# Tuning a minibinder against NACHT, LRR and PYD domains-containing protein 8

The target is NACHT, LRR and PYD domains-containing protein 8 from catfishes (Siluroidei), possibly a single domain of it. The binder is a 79-residue miniprotein.

Target sequence: MQRNFQVWKSVSGKSCTDLVSALCTNPSHIRDLDLSRCELGDSGVEKLCDLMKKQECKLEKLELYYCRITDRCCATLTAALKLNSHLKYLDLRGNELGNSVTQLEKLLKCSGGQIQYDRSTRHNREETTCTVI

Starting binder: SRREALAILYEALDAALEMADKYYLNEETFNKVLAIYLRAAREEIARRYGADALSDETYRRVAEEYRRKFEELLRRRAQ

However plausible, the structures and binding effects described here are all predicted, not measured.

The site includes a target helix bearing D18, L19, A22 and T25, a loop bearing F5 and W8, and a second loop, with H29 and I30, that leads into a strand at D32 and L33.

At the start, binder I8, A12, A41 and E44 surround target W8, while binder M19, V33, I36 and Y37 cover target L19. Binder Y23 lies against target I30 and L33. Salt bridges join binder E18 to target R3 and binder R39 to target D18.

## Step 1: K32R + Y37F

K32R + Y37F leaves predicted affinity about the same, so the starting design remains the running best. Both sit in binder helix 2. Arginine keeps lysine's contact with target A22 but loses T25. Phenylalanine, lacking tyrosine's hydroxyl, stays on target L19 and adds W8. The loss and gain may offset each other.

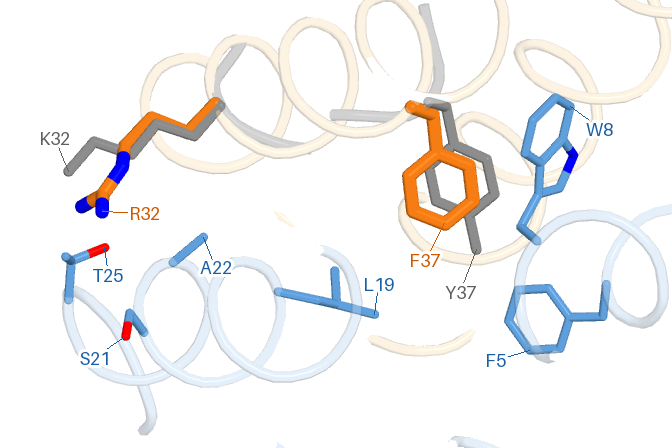
Y37F and K32R near target W8, L19, A22 and T25, with old side chains gray, new ones orange and target residues blue. Dashes in these pictures mark polar contacts in a single prediction; some don't hold up in repeat predictions, and the text doesn't count them.

## Step 2: A12L + E18N

A12L + E18N is roughly level with the running best by the score and is not kept. In helix 1, the larger leucine meets target V7 instead of W8, and neutral asparagine gives up the salt bridge to target R3. Either that bridge contributes little or the leucine compensates.

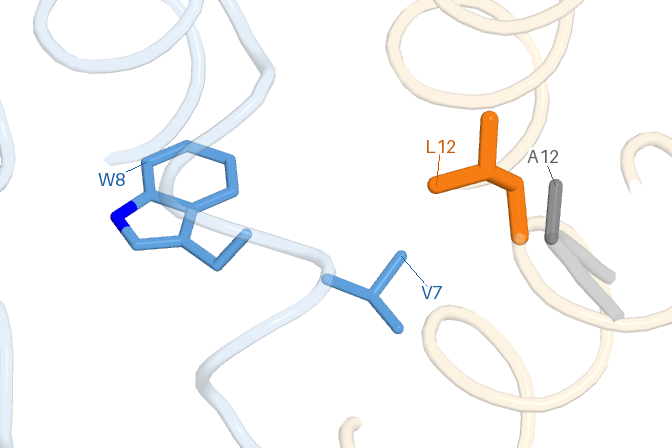
A12L beside target V7 and W8.

## Step 3: L25F + I36V

L25F + I36V is expected to enhance affinity and becomes the running best. In the loop between the binder helices, leucine only grazes target L23, whereas phenylalanine rests against it. In helix 2, valine retains target D18 and L19 and adds S15. Binder Y23 also moves its hydrogen bond from the backbone of target D34 to that of D32. The broad ring plausibly covers more nonpolar surface, though either mutation could be responsible.

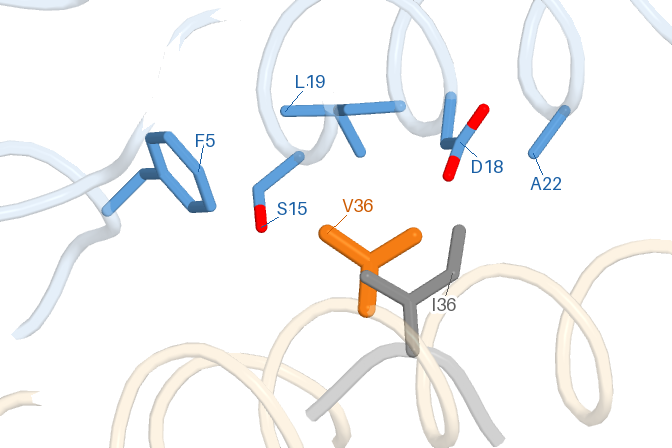
I36V with target S15, D18 and L19.

## Step 4: F25L + A40L

F25L + A40L is inferior by the score and is discarded. Leucine at helix 2 position 40 reaches target W8, V11 and S15, where alanine hardly makes contact. However, the reversion at 25 loosens contact with target L23, binder K32 leaves target A22, and binder V36 leaves target L19. These losses apparently outweigh the added packing.

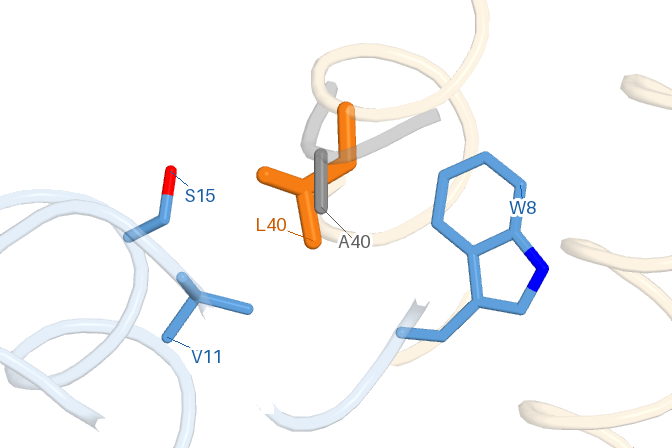
A40L among target W8, V11 and S15.

## Step 5: Y37V + A40Y

Y37V + A40Y is expected to reduce affinity, so the running best stands. Position 37 trades target F5 for W8, and the new tyrosine meets target S15 and hydrogen-bonds to D18. The binder shifts, and its V36 loses target S15 and L19. Moving a bulky ring along helix 2 may disturb how that helix sits.

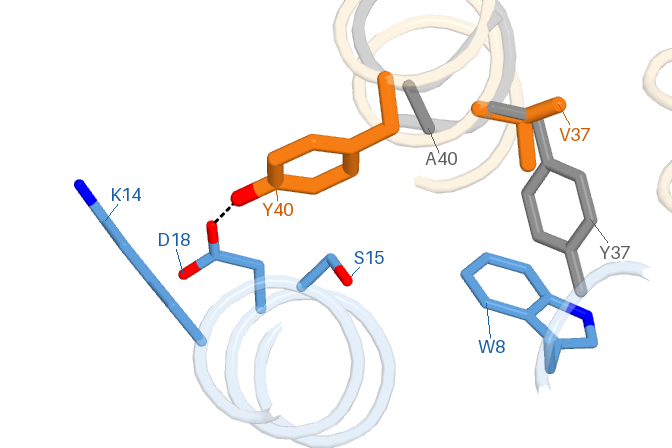
A40Y and Y37V near target W8, S15 and D18, with the old binder superimposed on the new pose.

## Step 6: K22Y + A40V

K22Y + A40V is far superior by the score, and both mutations join L25F + I36V in the running best. In helix 1, lysine's salt bridge to target D32 gives way to a tyrosine that hydrogen-bonds to D32 and lies against both it and target F5. Valine at 40 contacts target W8 and S10.

Binder Y23 also gains target F5 as binder Y37 leaves it, and binder E11 settles against target W8. Tyrosine may suit this spot by serving an aromatic and an acidic neighbor at once, while valine adds modest nonpolar bulk. The gain belongs to the pair.

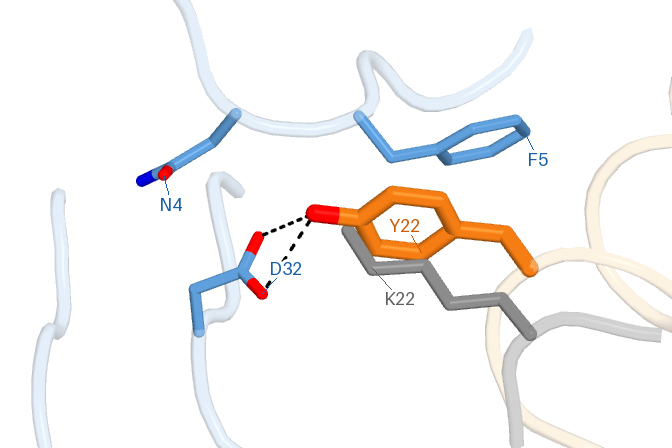
K22Y with target N4, F5 and D32.

## Step 7: Y22K + V36E

Y22K + V36E is expected to reduce affinity sharply and is dropped. The variant cannot be placed reliably on the target, so its contacts are unknown. It removes the ring beside target F5 and puts a carboxylate where valine meets target S15 and D18, which could repel that aspartate.

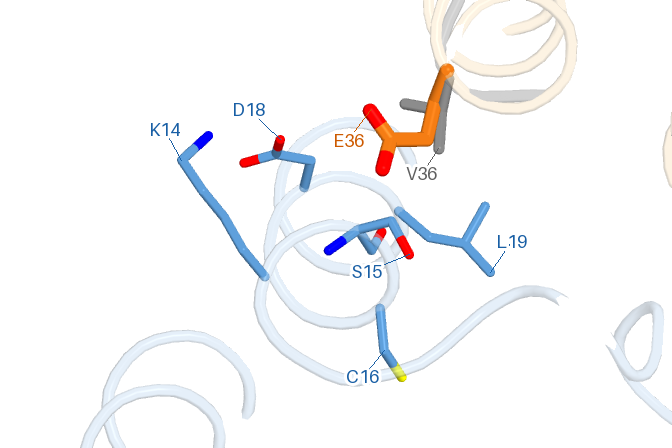
V36E near target S15, D18 and L19, with the variant superimposed on the earlier design's pose.

## Step 8: Y24I + R39T

By the score, Y24I + R39T is far inferior, and neither is kept. In the binder loop, isoleucine loses tyrosine's contact with target H29, and binder F25 moves from target L23 to H29. In helix 2, threonine removes a positive charge near target K14 but also the salt bridge to D18. Binder Y22 loses target D32, suggesting that the disruption spreads beyond the mutated sites.

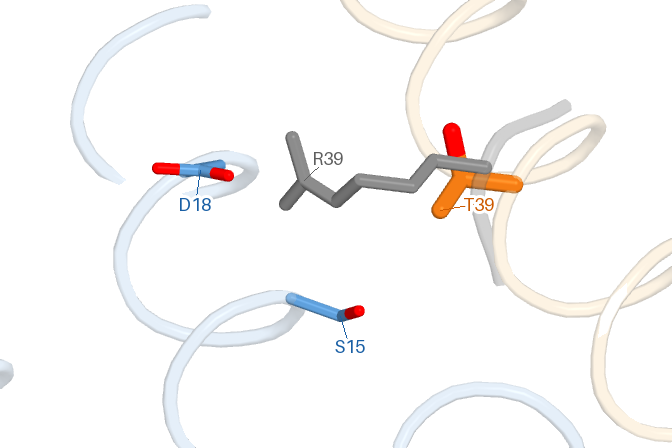
R39T near target S15 and D18.

## Step 9: A12L + Y22P

A large reduction in affinity is expected from A12L + Y22P, which is set aside. Leucine keeps contact with target W8, but proline has no lasting partner, and binder Y23 loses target F5, I30 and D32. Proline lacks a backbone NH and may distort helix 1. New contacts from binder Y24 to target M1, R3 and N26 apparently cannot compensate.

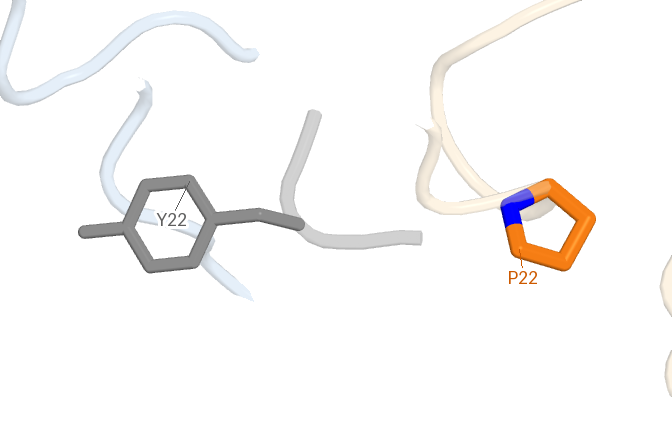
Y22P, with the old binder superimposed on the new pose and no target residue near enough to draw.

## Step 10: M19I + Y22M

M19I + Y22M is also far inferior by the score and is rejected. In helix 1, branched isoleucine keeps target F5 but loses L19 and L23, which the longer methionine reaches. Methionine at 22 touches target R3 instead of F5 and D32. These losses seem to outweigh new hydrogen bonds from binder Y23 to the backbone of target N4 and F5.

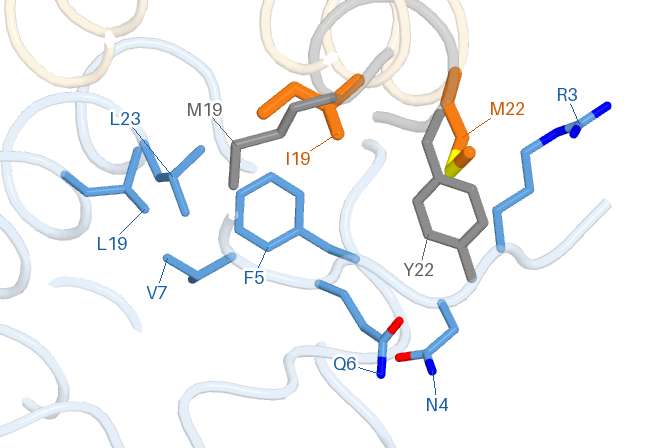
Y22M and M19I with target R3, F5, L19 and L23.

## Step 11: Y22K + Y23W

Y22K + Y23W is predicted to reduce affinity and is not carried forward. Lysine restores the salt bridge to target D32. Tryptophan, at the end of helix 1, covers target I30, D32 and L33 but lacks tyrosine's hydrogen bond to the D32 backbone. Both positions lose target F5, and binder M19 loses target F5 and L19. Although binder Y37 regains target F5, the helix 1 cluster around that ring appears preferable.

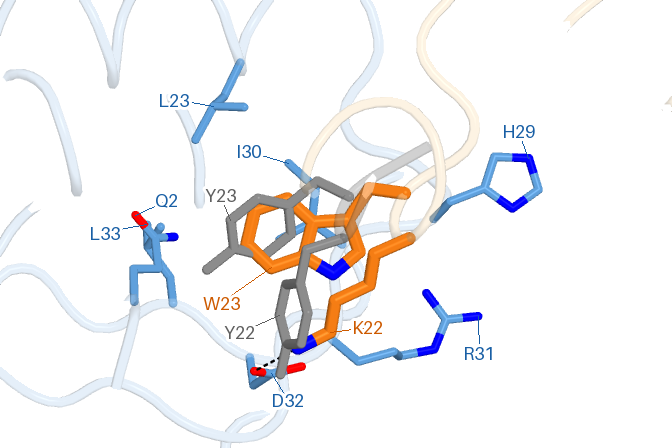
Y23W and Y22K near target I30, D32 and L33.

## Step 12: Y22K + Y24R

With Y22K + Y24R, the design is far inferior by the score, and the running best holds. Two rings become flexible cations that merely brush target D34 and H29, and this time lysine forms no salt bridge. Binder M19 and Y23 again lose target F5, consistent with Y22 helping to organize that cluster.

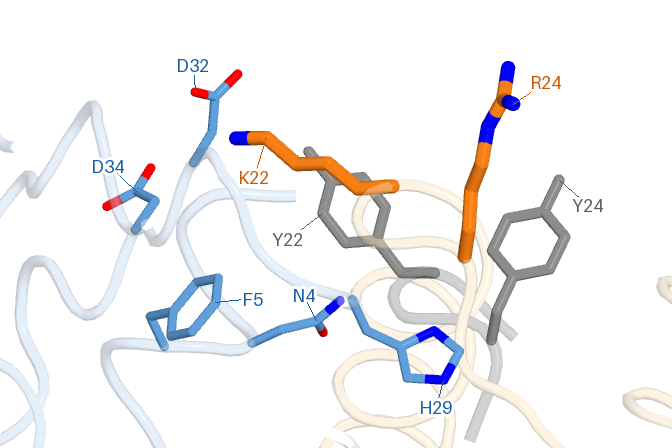
Y22K and Y24R near target F5, H29, D32 and D34.

## Step 13: A15L + R39I

A15L + R39I makes little difference to expected affinity and is not adopted. Leucine in helix 1 contacts target V7 instead of W8, and isoleucine forfeits the salt bridge to target D18. Compensation may come from a salt bridge between binder E18 and target R3, and from hydrogen bonds to the backbone of target M1 and F5. Binder R39 therefore looks replaceable in this setting.

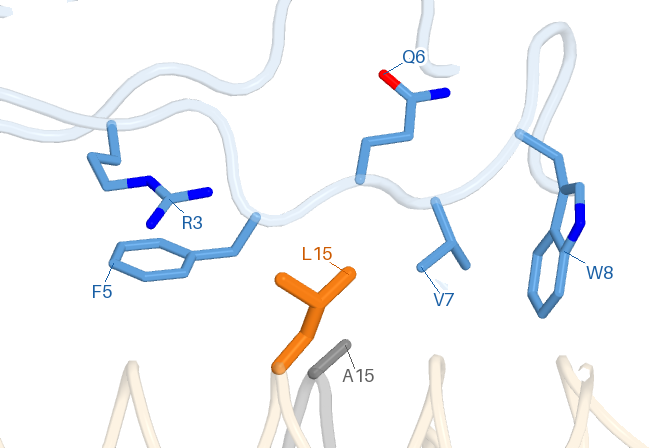
A15L beside target F5, V7 and W8.

## Step 14: E11V + Y24W

E11V + Y24W about ties by the score, leaving the running best unchanged. Valine in helix 1 loses glutamate's hydrogen bond and packing with target W8, while tryptophan preserves the contact with target H29. Alongside the isoleucine and arginine variants, this suggests that position 24 favors an aromatic ring.

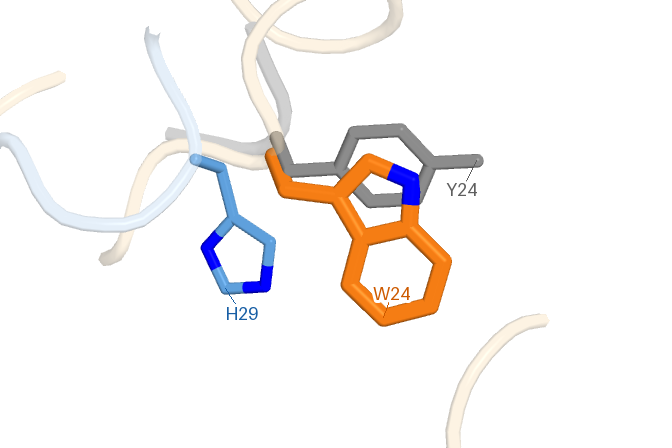
Y24W beside target H29.

## Step 15: E28W + Y37A

E28W + Y37A, both in helix 2, is expected to reduce affinity and is discarded. Tryptophan loses glutamate's contact with target T25 and finds no steady replacement. Alanine keeps target W8 but no longer reaches V11 or L19. Since phenylalanine is tolerated at 37 and both smaller residues appear in inferior designs, a ring may be needed to span this patch.

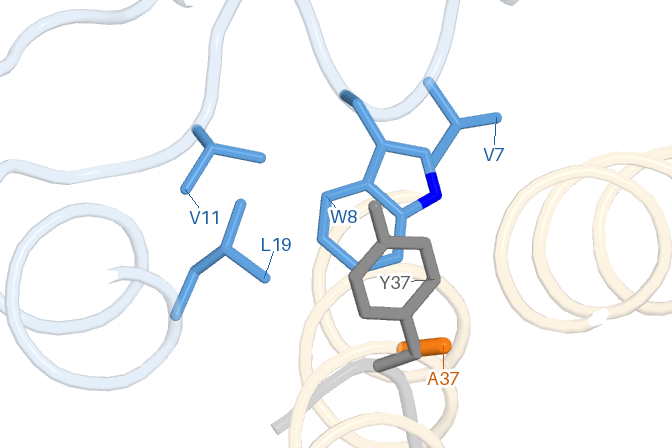
Y37A with target W8, V11 and L19.

## Step 16: Y23R + V40A

Y23R + V40A is far inferior by the score, so neither mutation is retained. In helix 1, arginine keeps the hydrogen bond to the backbone of target D32 and adds a salt bridge to its side chain, but loses tyrosine's contacts with target F5 and I30. Binder Y22 loses target D32, perhaps displaced by the arginine. In helix 2, alanine stays on target W8 and trades S10 for V11, while binder E11 no longer rests against target W8. The new charge pair apparently cannot make up for the lost ring and the smaller side chain at 40.

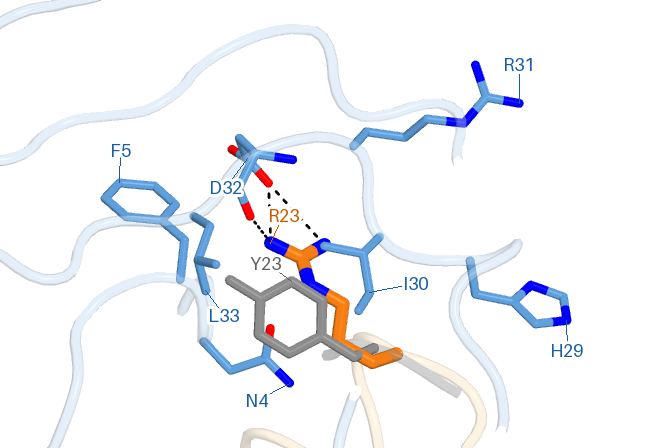
Y23R near target F5, I30 and D32.

## The resulting design

The overall best comes from step 6 and carries K22Y + L25F + I36V + A40V. It is far superior to the start by the score, and its interface is predicted with confidence.

Final binder: SRREALAILYEALDAALEMADYYYFNEETFNKVLAVYLRVAREEIARRYGADALSDETYRRVAEEYRRKFEELLRRRAQ

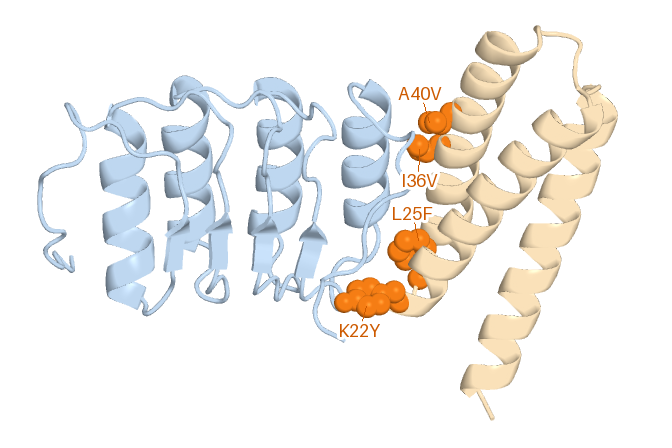
The final complex, with the target pale blue, the binder pale orange and the side chains changed from the start as orange spheres.

## What this target wants from a binder

The predictions favor a run of aromatic residues where binder helix 1 turns into the loop. Tyrosines at 22 and 23 share target F5 and hydrogen-bond to D32, tyrosine or tryptophan at 24 meets target H29, and phenylalanine at 25 covers target L23. A long, flexible methionine at 19 links target F5, L19 and L23.

On helix 2, they favor a ring at 37 against target W8 and L19, with compact valines at 36 and 40. Binder E11, E18 and R39 appear more negotiable. Because every mutation is tested in a pair, these preferences remain inferences.

The predictions argue against removing the rings at 22 to 25 or 37, placing proline at 22, or adding negative charge at 36 beside target D18. They also give no support to side chains larger than valine at 40, whose extra contacts come with losses elsewhere.